Researcher: The target is methylated-DNA--[protein]-cysteine S-methyltransferase: MTEFQQLCYKTLKEKVPAGKVITYGGLAKLINHPNAYRAVGSAMNKNPFAPEVPCHRVVKSNGDLGKFAYDISLKVKRLEEESVLVENGKVVDFKKICI

The starting nanobody, numbered sequentially, is: QVQLVETGGGLVQAGGSLRLSCAASGNTSSIEAMGWYRQAPGKQRELVAAILGDTTTLYADSVQGRFTISRDNAKNAVYLQMNSLTPEDTAVYFCNAVESDGGDKGDYEFYWGQGTQVTVSS

Structure prediction before any mutation:
């Protein structure tokens, strides 16, 4: 597990609470690697600590749930359990709840 | 293969402390993370704490500030210091090790200890 992966998981766990979402680019910016959004995507796909490390809260910049979700129905379920509504593969009120 | 042996469980009064220990043996060179999960009766096994690599720690929200995970690399051991225990912490606690299989898909092997009972009386 790379130092980059460790930083992604720690930062996501600590900074993105239930009821909020962040973009792949937003998380990259938080960890001071603002151009590393593809590497953030890889780290989310490799996350062995779901759901405690909440990769389900990481979405695309337009509010879409993203192309790398392993099980889109599980991602939707976890978001809705946290009162984050999803319609047509997009987070509802994205601008309001995006960090 | 990796073998995990937990020690330190038992019965304690609410407000008390326990320290769990887990020793890893066998082929430990590919272990990327170690940690503790717990399972209360009728509940799913849940992550309590993990240490990633050498120094990065994660905690469940319910234990943050009360529990501390630490690692002794020389002994291939991980510890869980549990303070301010409540009856809600009653569970079987399992040591866990995460090993990379070397694949690009992020496939991991999970190794589990047999578990140690922690019982917190009111």
């Amino acid at each position: 597990m790379t130092e980059f992966q460790q930083l992604c998981y720690k930062t996501l766990k600590e900074k993105v609470p239930a009821g909020k979402v962040i973009t792949y680019g937003g998380l990259a910016k938080l960890i001071n690697h603002p151009n590393a959004y593809r590497a953030v995507g890889s780290a989310m796909n490799k996350n062995p600590f779901a759901p405690e490390v909440p990769c389900h809260r990481v979405v695309k910049s337009n509010g879409d749930l993203g192309k790398f979700a392993y099980d889109i129905s599980l991602k939707v379920k976890r978001l809705e359990e946290e009162s984050v509504l999803v319609e047509n593969g997009k987070v509802v009120d994205f601008k309001k709840i995006c960090i | 293969q990796v073998q995990l042996v937990e020690t330190g469980g038992g019965l304690v009064q609410a407000g008390g402390s326990l320290r769990l220990s887990c020793a890893a043996s066998g082929n430990t060179s590919s272990i990327e993370a170690m940690g503790w999960y717990r399972q209360a009766p009728g509940k799913q096994r849940e992550l309590v704490a993990a240490i990633l690599g050498d120094t990065t720690t994660l905690y469940a929200d319910s234990v943050q500030g009360r529990f501390t995970i630490s690692r002794d690399n020389a002994k291939n051991a991980v510890y869980l210091q549990m303070n301010s225990l409540t009856p809600e912490d009653t569970a079987v606690y399992f040591c866990n090790a995460v090993e990379s299989d070397g694949g690009d898909k992020g496939d991991y092997e999970f190794y589990w200890g047999q578990g140690t009972q922690v019982t917190v009386s009111s």

Modeller: All structures and binding outcomes here are computed predictions, not laboratory measurements.

Researcher: What happens with L52→F in the nanobody's CDR2 and Y108→F in CDR3?

Modeller: The pair is predicted to be highly damaging. Originally, L52 nestles against the target's M1, Q6, Y9 and F49, while Y108 rests on the target's K46 and P48. The mutant has no reliable placement, so the added bulk at 52 and the missing hydroxyl at 108 are both suspects.

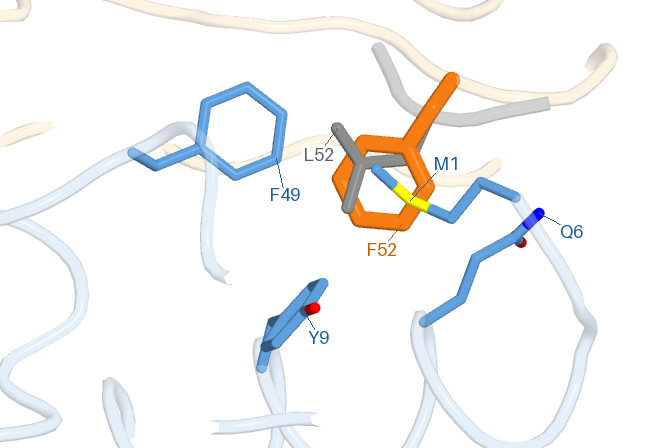
L52→F beside the target's M1, Q6, Y9 and F49, with the old side chain gray, the new one orange and target residues blue. Throughout, dashed lines are the polar contacts of just the one model drawn; some don't hold up in repeat predictions, and the text doesn't count them.

Researcher: And D107→R, in CDR3?

Modeller: The modelled interface improves greatly, and this becomes the baseline. Neither side chain holds a steady contact with the target, but the binder's A50 now meets the target's F49, and its V98 meets P48. Reversing the charge may reposition the loop, though the contacts don't establish that.

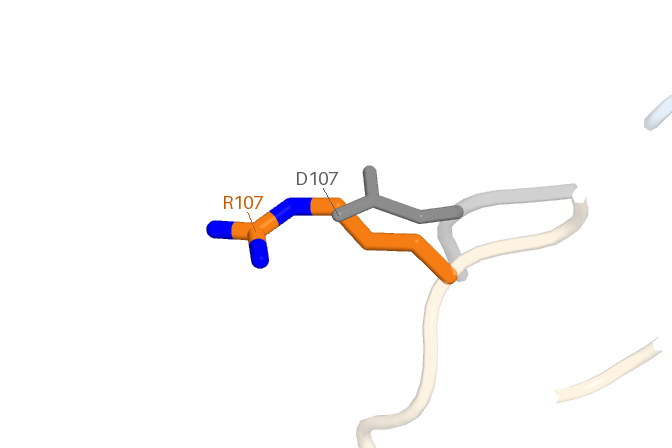
D107→R, with no target residue near enough to draw.

Researcher: How about T57→A in CDR2?

Modeller: It is predicted to be tolerated, with no real gain, so T57 stays. Both residues hydrogen-bond to the target's K10 through their backbone, which suggests why trimming the side chain matters little.

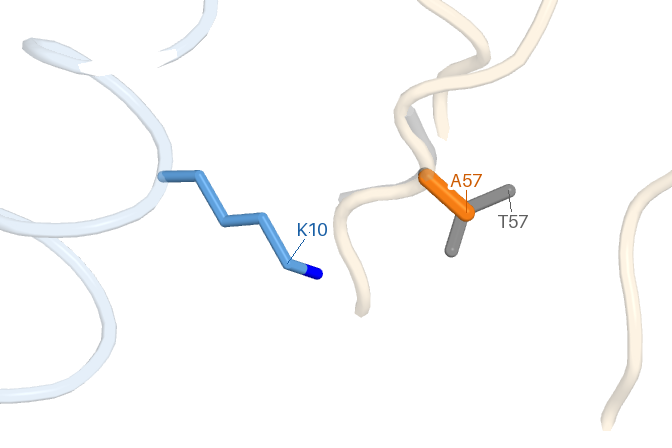
T57→A with the target's K10.

Researcher: What about L52→I with Y108→P?

Modeller: That design is far inferior by the score, and has no dependable binding geometry. In the baseline, L52 touches the target's M1, Q6 and F49, and Y108 hydrogen-bonds to its Q5 while covering K46 and P48. Proline offers neither the aromatic ring nor the hydroxyl, but either mutation could be responsible.

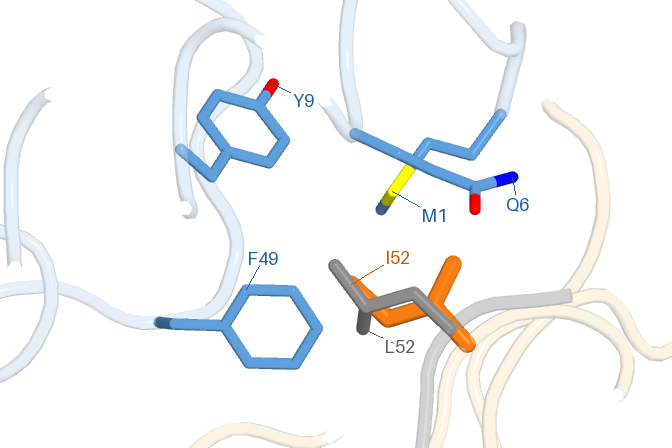
L52→I among the target's M1, Q6, Y9 and F49.

Researcher: Suppose we change only L58→Y, in CDR2?

Modeller: Expect a sharp reduction in affinity. L58 fits among the target's K10, F49 and V53, whereas the tyrosine version cannot be placed with confidence. A large, rigid ring probably crowds this spot between the target's helix and loop.

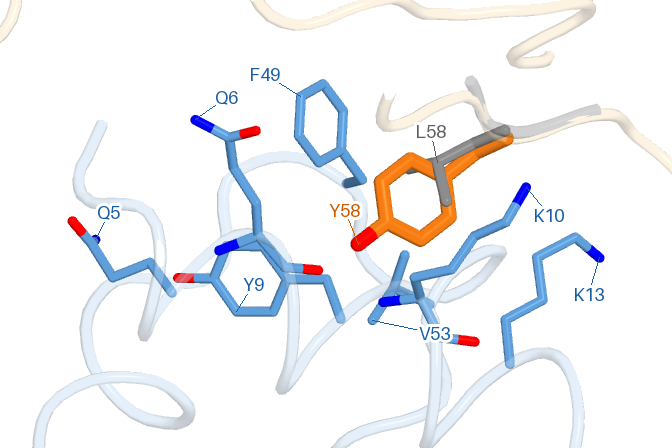
L58→Y overlaid on the earlier design's pose, near target residues including Y9, K10, F49 and V53.

Researcher: And L58→I, together with F110→P in CDR3?

Modeller: This is predicted to be advantageous, and both mutations enter the baseline. I58 keeps the target's V53 and trades K10 and F49 for Y9, so a compact hydrophobic side chain seems to suit the site. P110 gives up phenylalanine's contact with the target's P48. Elsewhere, the binder's R107 reaches the target's Y70, and its Y59 loses a backbone hydrogen bond to K13. Neither mutation can take sole credit.

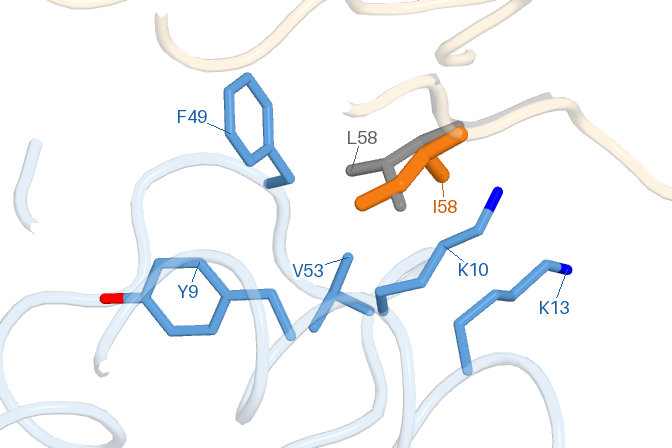
L58→I with the target's Y9, K10, K13, F49 and V53.

Researcher: What does T56→Y in CDR2 do alongside N96→Y in CDR3?

Modeller: The modelled interface deteriorates. Y56 still lies against the target's Q6 and K10 and adds L7, but lacks threonine's hydrogen bond to Q6. Y96, unlike asparagine, engages the target, bonding to the P48 backbone and touching F49. Meanwhile the binder's I58 moves from the target's Y9 and V53 to K10 and F49, and L52 leaves M1. The rings may win their contacts by disturbing the existing fit.

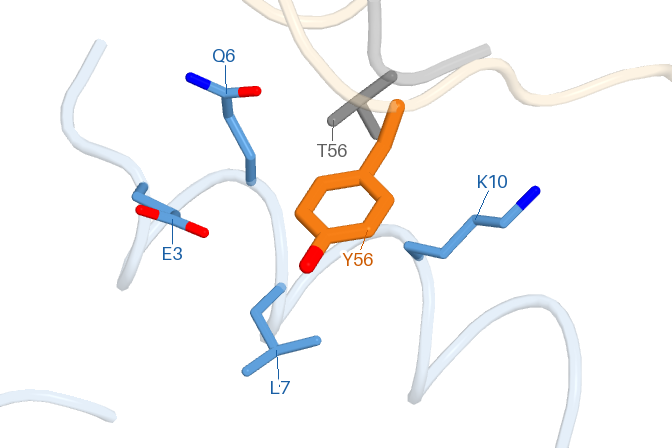
T56→Y near the target's E3, Q6, L7 and K10.

Researcher: Does Y59→R in CDR2 change anything?

Modeller: It is about level by the score, and Y59 stays. Either residue only grazes the target's K13 and E52, and arginine forms no salt bridge with that glutamate. The position looks peripheral.

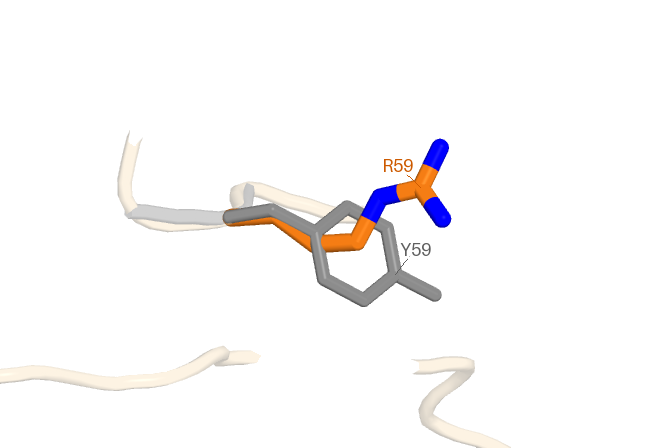
Y59→R, with no target residue within drawing range.

Researcher: How does L52→R fare with R107→N?

Modeller: The prediction is severe damage, with no trustworthy pose. Arginine puts a charge where L52 meets the target's largely nonpolar M1, Y9 and F49. The other mutation removes R107, which in this baseline bonds to the backbone of the target's N45 and leans on Y70. Either could be costly.

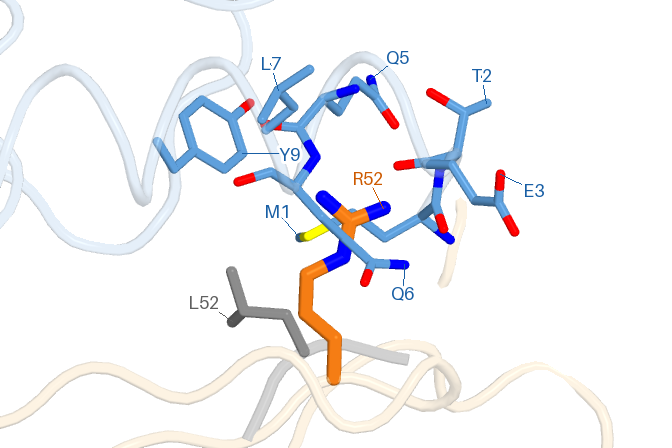
L52→R overlaid on the earlier design's pose, near target residues including M1, Q5, Q6 and Y9.

Researcher: What about T57→P with G103→P in CDR3?

Modeller: Affinity is expected to fall steeply, and the complex is left without a convincing arrangement. T57 uses its backbone to bond to the target's K10, while G103 merely brushes K46. Proline lacks an amide hydrogen and restricts the backbone, so it could upset that bond or the shape of either loop.

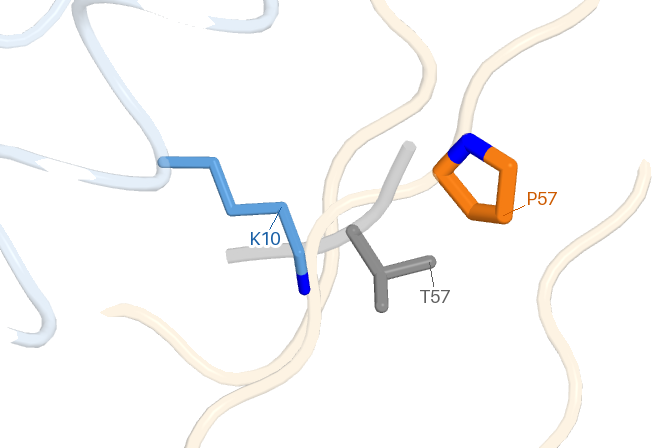
T57→P with the target's K10.

Researcher: And L52→F paired with D104→T in CDR3?

Modeller: By the score, it is inferior. F52 retains the target's M1, Q6 and F49 but loses Y9, and the binder's I58 slips off Y9 and V53. T104 drops aspartate's marginal contact with the target's K46. The phenyl ring may fit less well than leucine, though the two effects aren't separated.

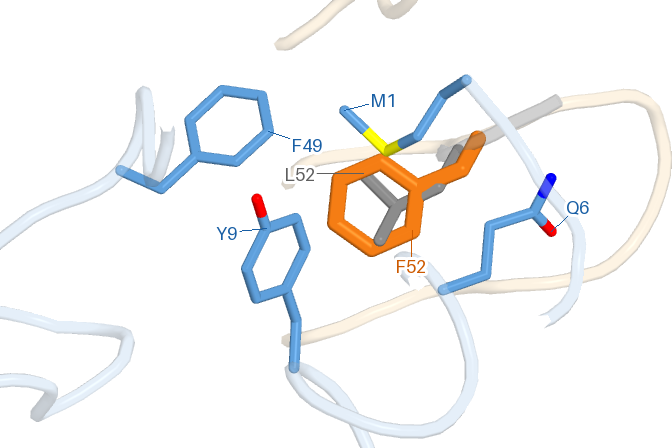
L52→F with the target's M1, Q6, Y9 and F49.

Researcher: What comes of L52→T with V98→M in CDR3?

Modeller: Here the modelled interface deteriorates badly. T52 keeps the target's M1 and Q6, even hydrogen-bonding to Q6, but reaches neither Y9 nor F49. M98 sits against the target's P48, which valine only skims in this baseline. Those gains apparently cannot replace leucine's contact with the aromatic rings.

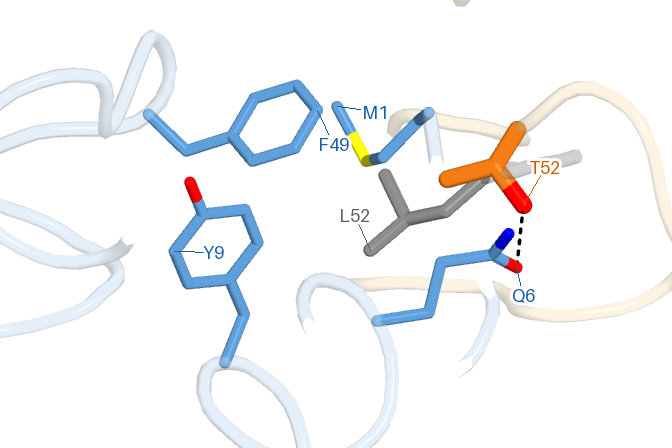
L52→T with the target's M1, Q6, Y9 and F49.

Researcher: How about T56→V, plus E99→V in CDR3?

Modeller: Together they are expected to enhance affinity, and both join the baseline. V56 gives up the target's Q6, hydrogen bond included, but stays on K10, whose hydrocarbon stem can suit a nonpolar neighbour. Position 99 has no lasting target contact before or after. The binder's A33 and V98 gain the target's F49, and its G106 gains a backbone hydrogen bond to K46, while R107 leaves Y70. The benefit may be indirect, and could come from either mutation.

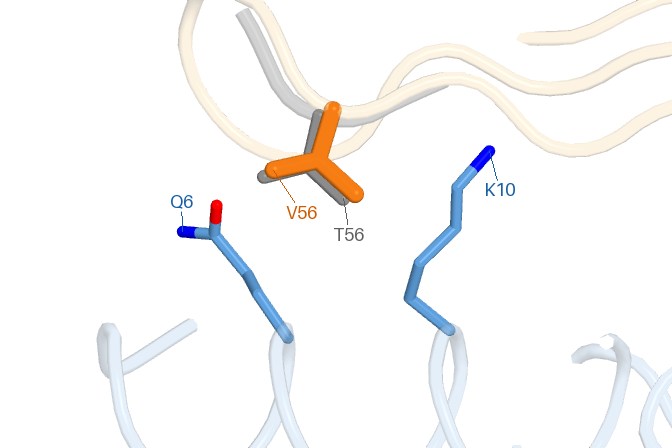
T56→V with the target's Q6 and K10.

Researcher: What if CDR2 takes both L52→P and G53→K?

Modeller: That combination is predicted to be very damaging. P52 holds the target's M1, Q6 and F49 but not Y9, which the binder's I58 also loses. K53 presses on the target's Q6, which glycine scarcely reaches. Adding proline and removing glycine may both constrain the loop unfavorably.

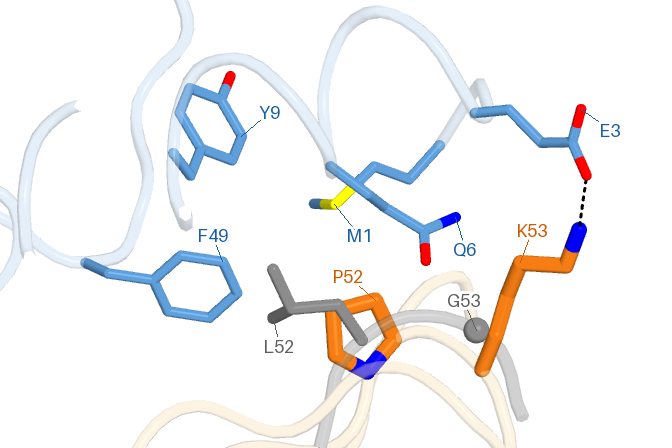
L52→P and G53→K near the target's M1, E3, Q6, Y9 and F49.

Researcher: And L52→I alone?

Modeller: It is markedly inferior by the score. Isoleucine keeps the target's M1, Q6 and F49, yet both it and the binder's I58 lose Y9. The binder's V98 also leaves the target's F49, and G106 loses its bond to K46. Isoleucine matches leucine in size but branches nearer the backbone, so shape appears to matter as well as hydrophobicity.

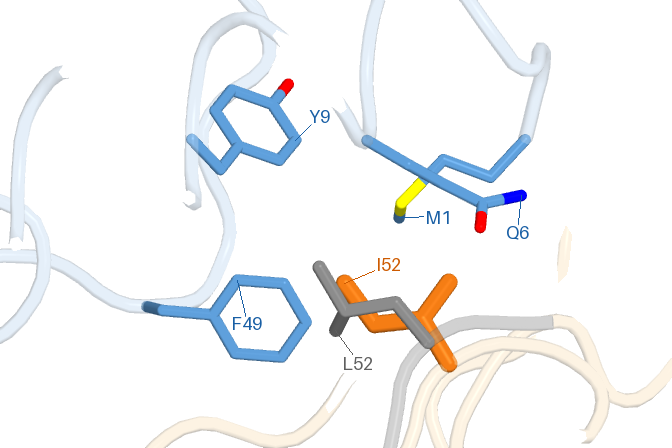
L52→I with the target's M1, Q6, Y9 and F49.

Researcher: What does V56→P do?

Modeller: It is expected to reduce affinity. Proline touches the target's Q6 instead of K10, and the binder's L52 loses Y9. A stiffer backbone here may shift CDR2 along the target's helix.

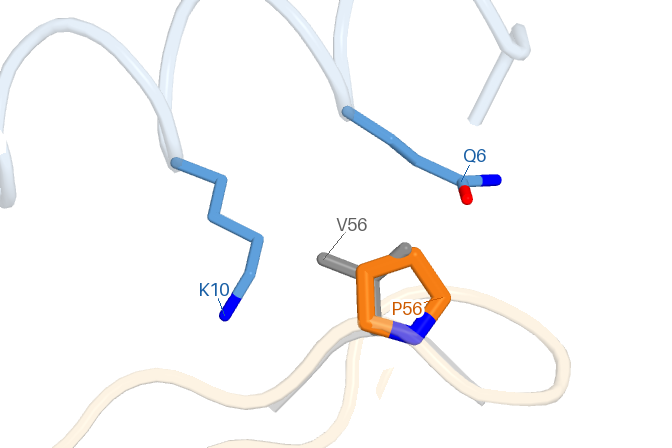
V56→P with the target's Q6 and K10.

Researcher: And G106→D in CDR3?

Modeller: The prediction is that it is tolerated, with little change, so G106 remains. Glycine's backbone bond to the target's K46 disappears, and aspartate only lightly touches N45 and K46, without a salt bridge. That bond seems dispensable.

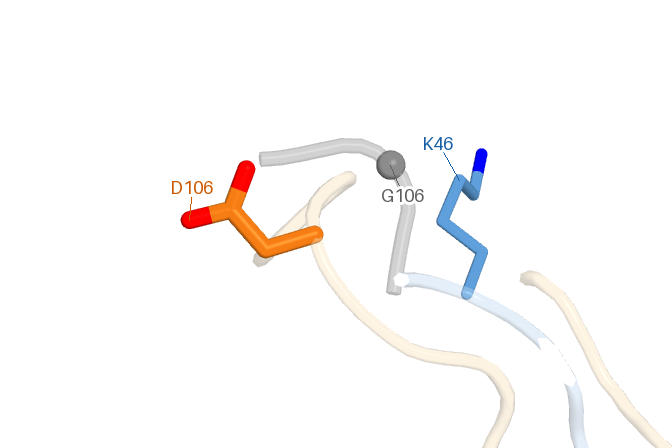
G106→D with the target's K46.

Researcher: Which design is best overall?

Modeller: The one carrying T56→V, L58→I, E99→V, D107→R and F110→P. It is far superior to the start by the score, and its interface is predicted with confidence.

Its sequence is: QVQLVETGGGLVQAGGSLRLSCAASGNTSSIEAMGWYRQAPGKQRELVAAILGDTVTIYADSVQGRFTISRDNAKNAVYLQMNSLTPEDTAVYFCNAVVSDGGDKGRYEPYWGQGTQVTVSS

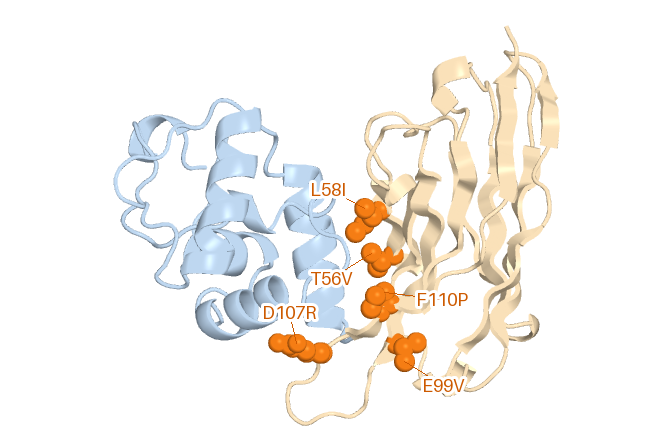
The final complex, with the target pale blue, the binder pale orange and side chains that differ from the start as orange spheres.

Researcher: What does this target want from a binder?

Modeller: The predictions favor close nonpolar packing on the target's helical Y9 and K10 and its loop residues P48, F49 and V53. On the binder, that means leucine at 52, since every design replacing it fares worse, including isoleucine alone. They also favor compact hydrophobic residues at 56 and 58, although both valine and isoleucine arrive with partner mutations. Position 57 seems to need its backbone bond more than its side chain.

The binder's A33, L47, A50 and V98 surround the target's F49. Its Y108 covers M1, K46 and P48 and bonds to Q5, E32 bonds to the M1 backbone, and D61 forms a salt bridge with K13. None of these binder residues is mutated alone, so their individual worth is uncertain. Arginine is strongly favored over aspartate at binder position 107, for reasons the contacts leave open, while 59 and 106 each tolerate a charged replacement.

The predictions argue against tyrosine at binder position 58 and proline at 56, and suggest caution with proline elsewhere in CDR2. Extra contacts do not appear to help when they come at the expense of the fit around the target's Y9 and F49.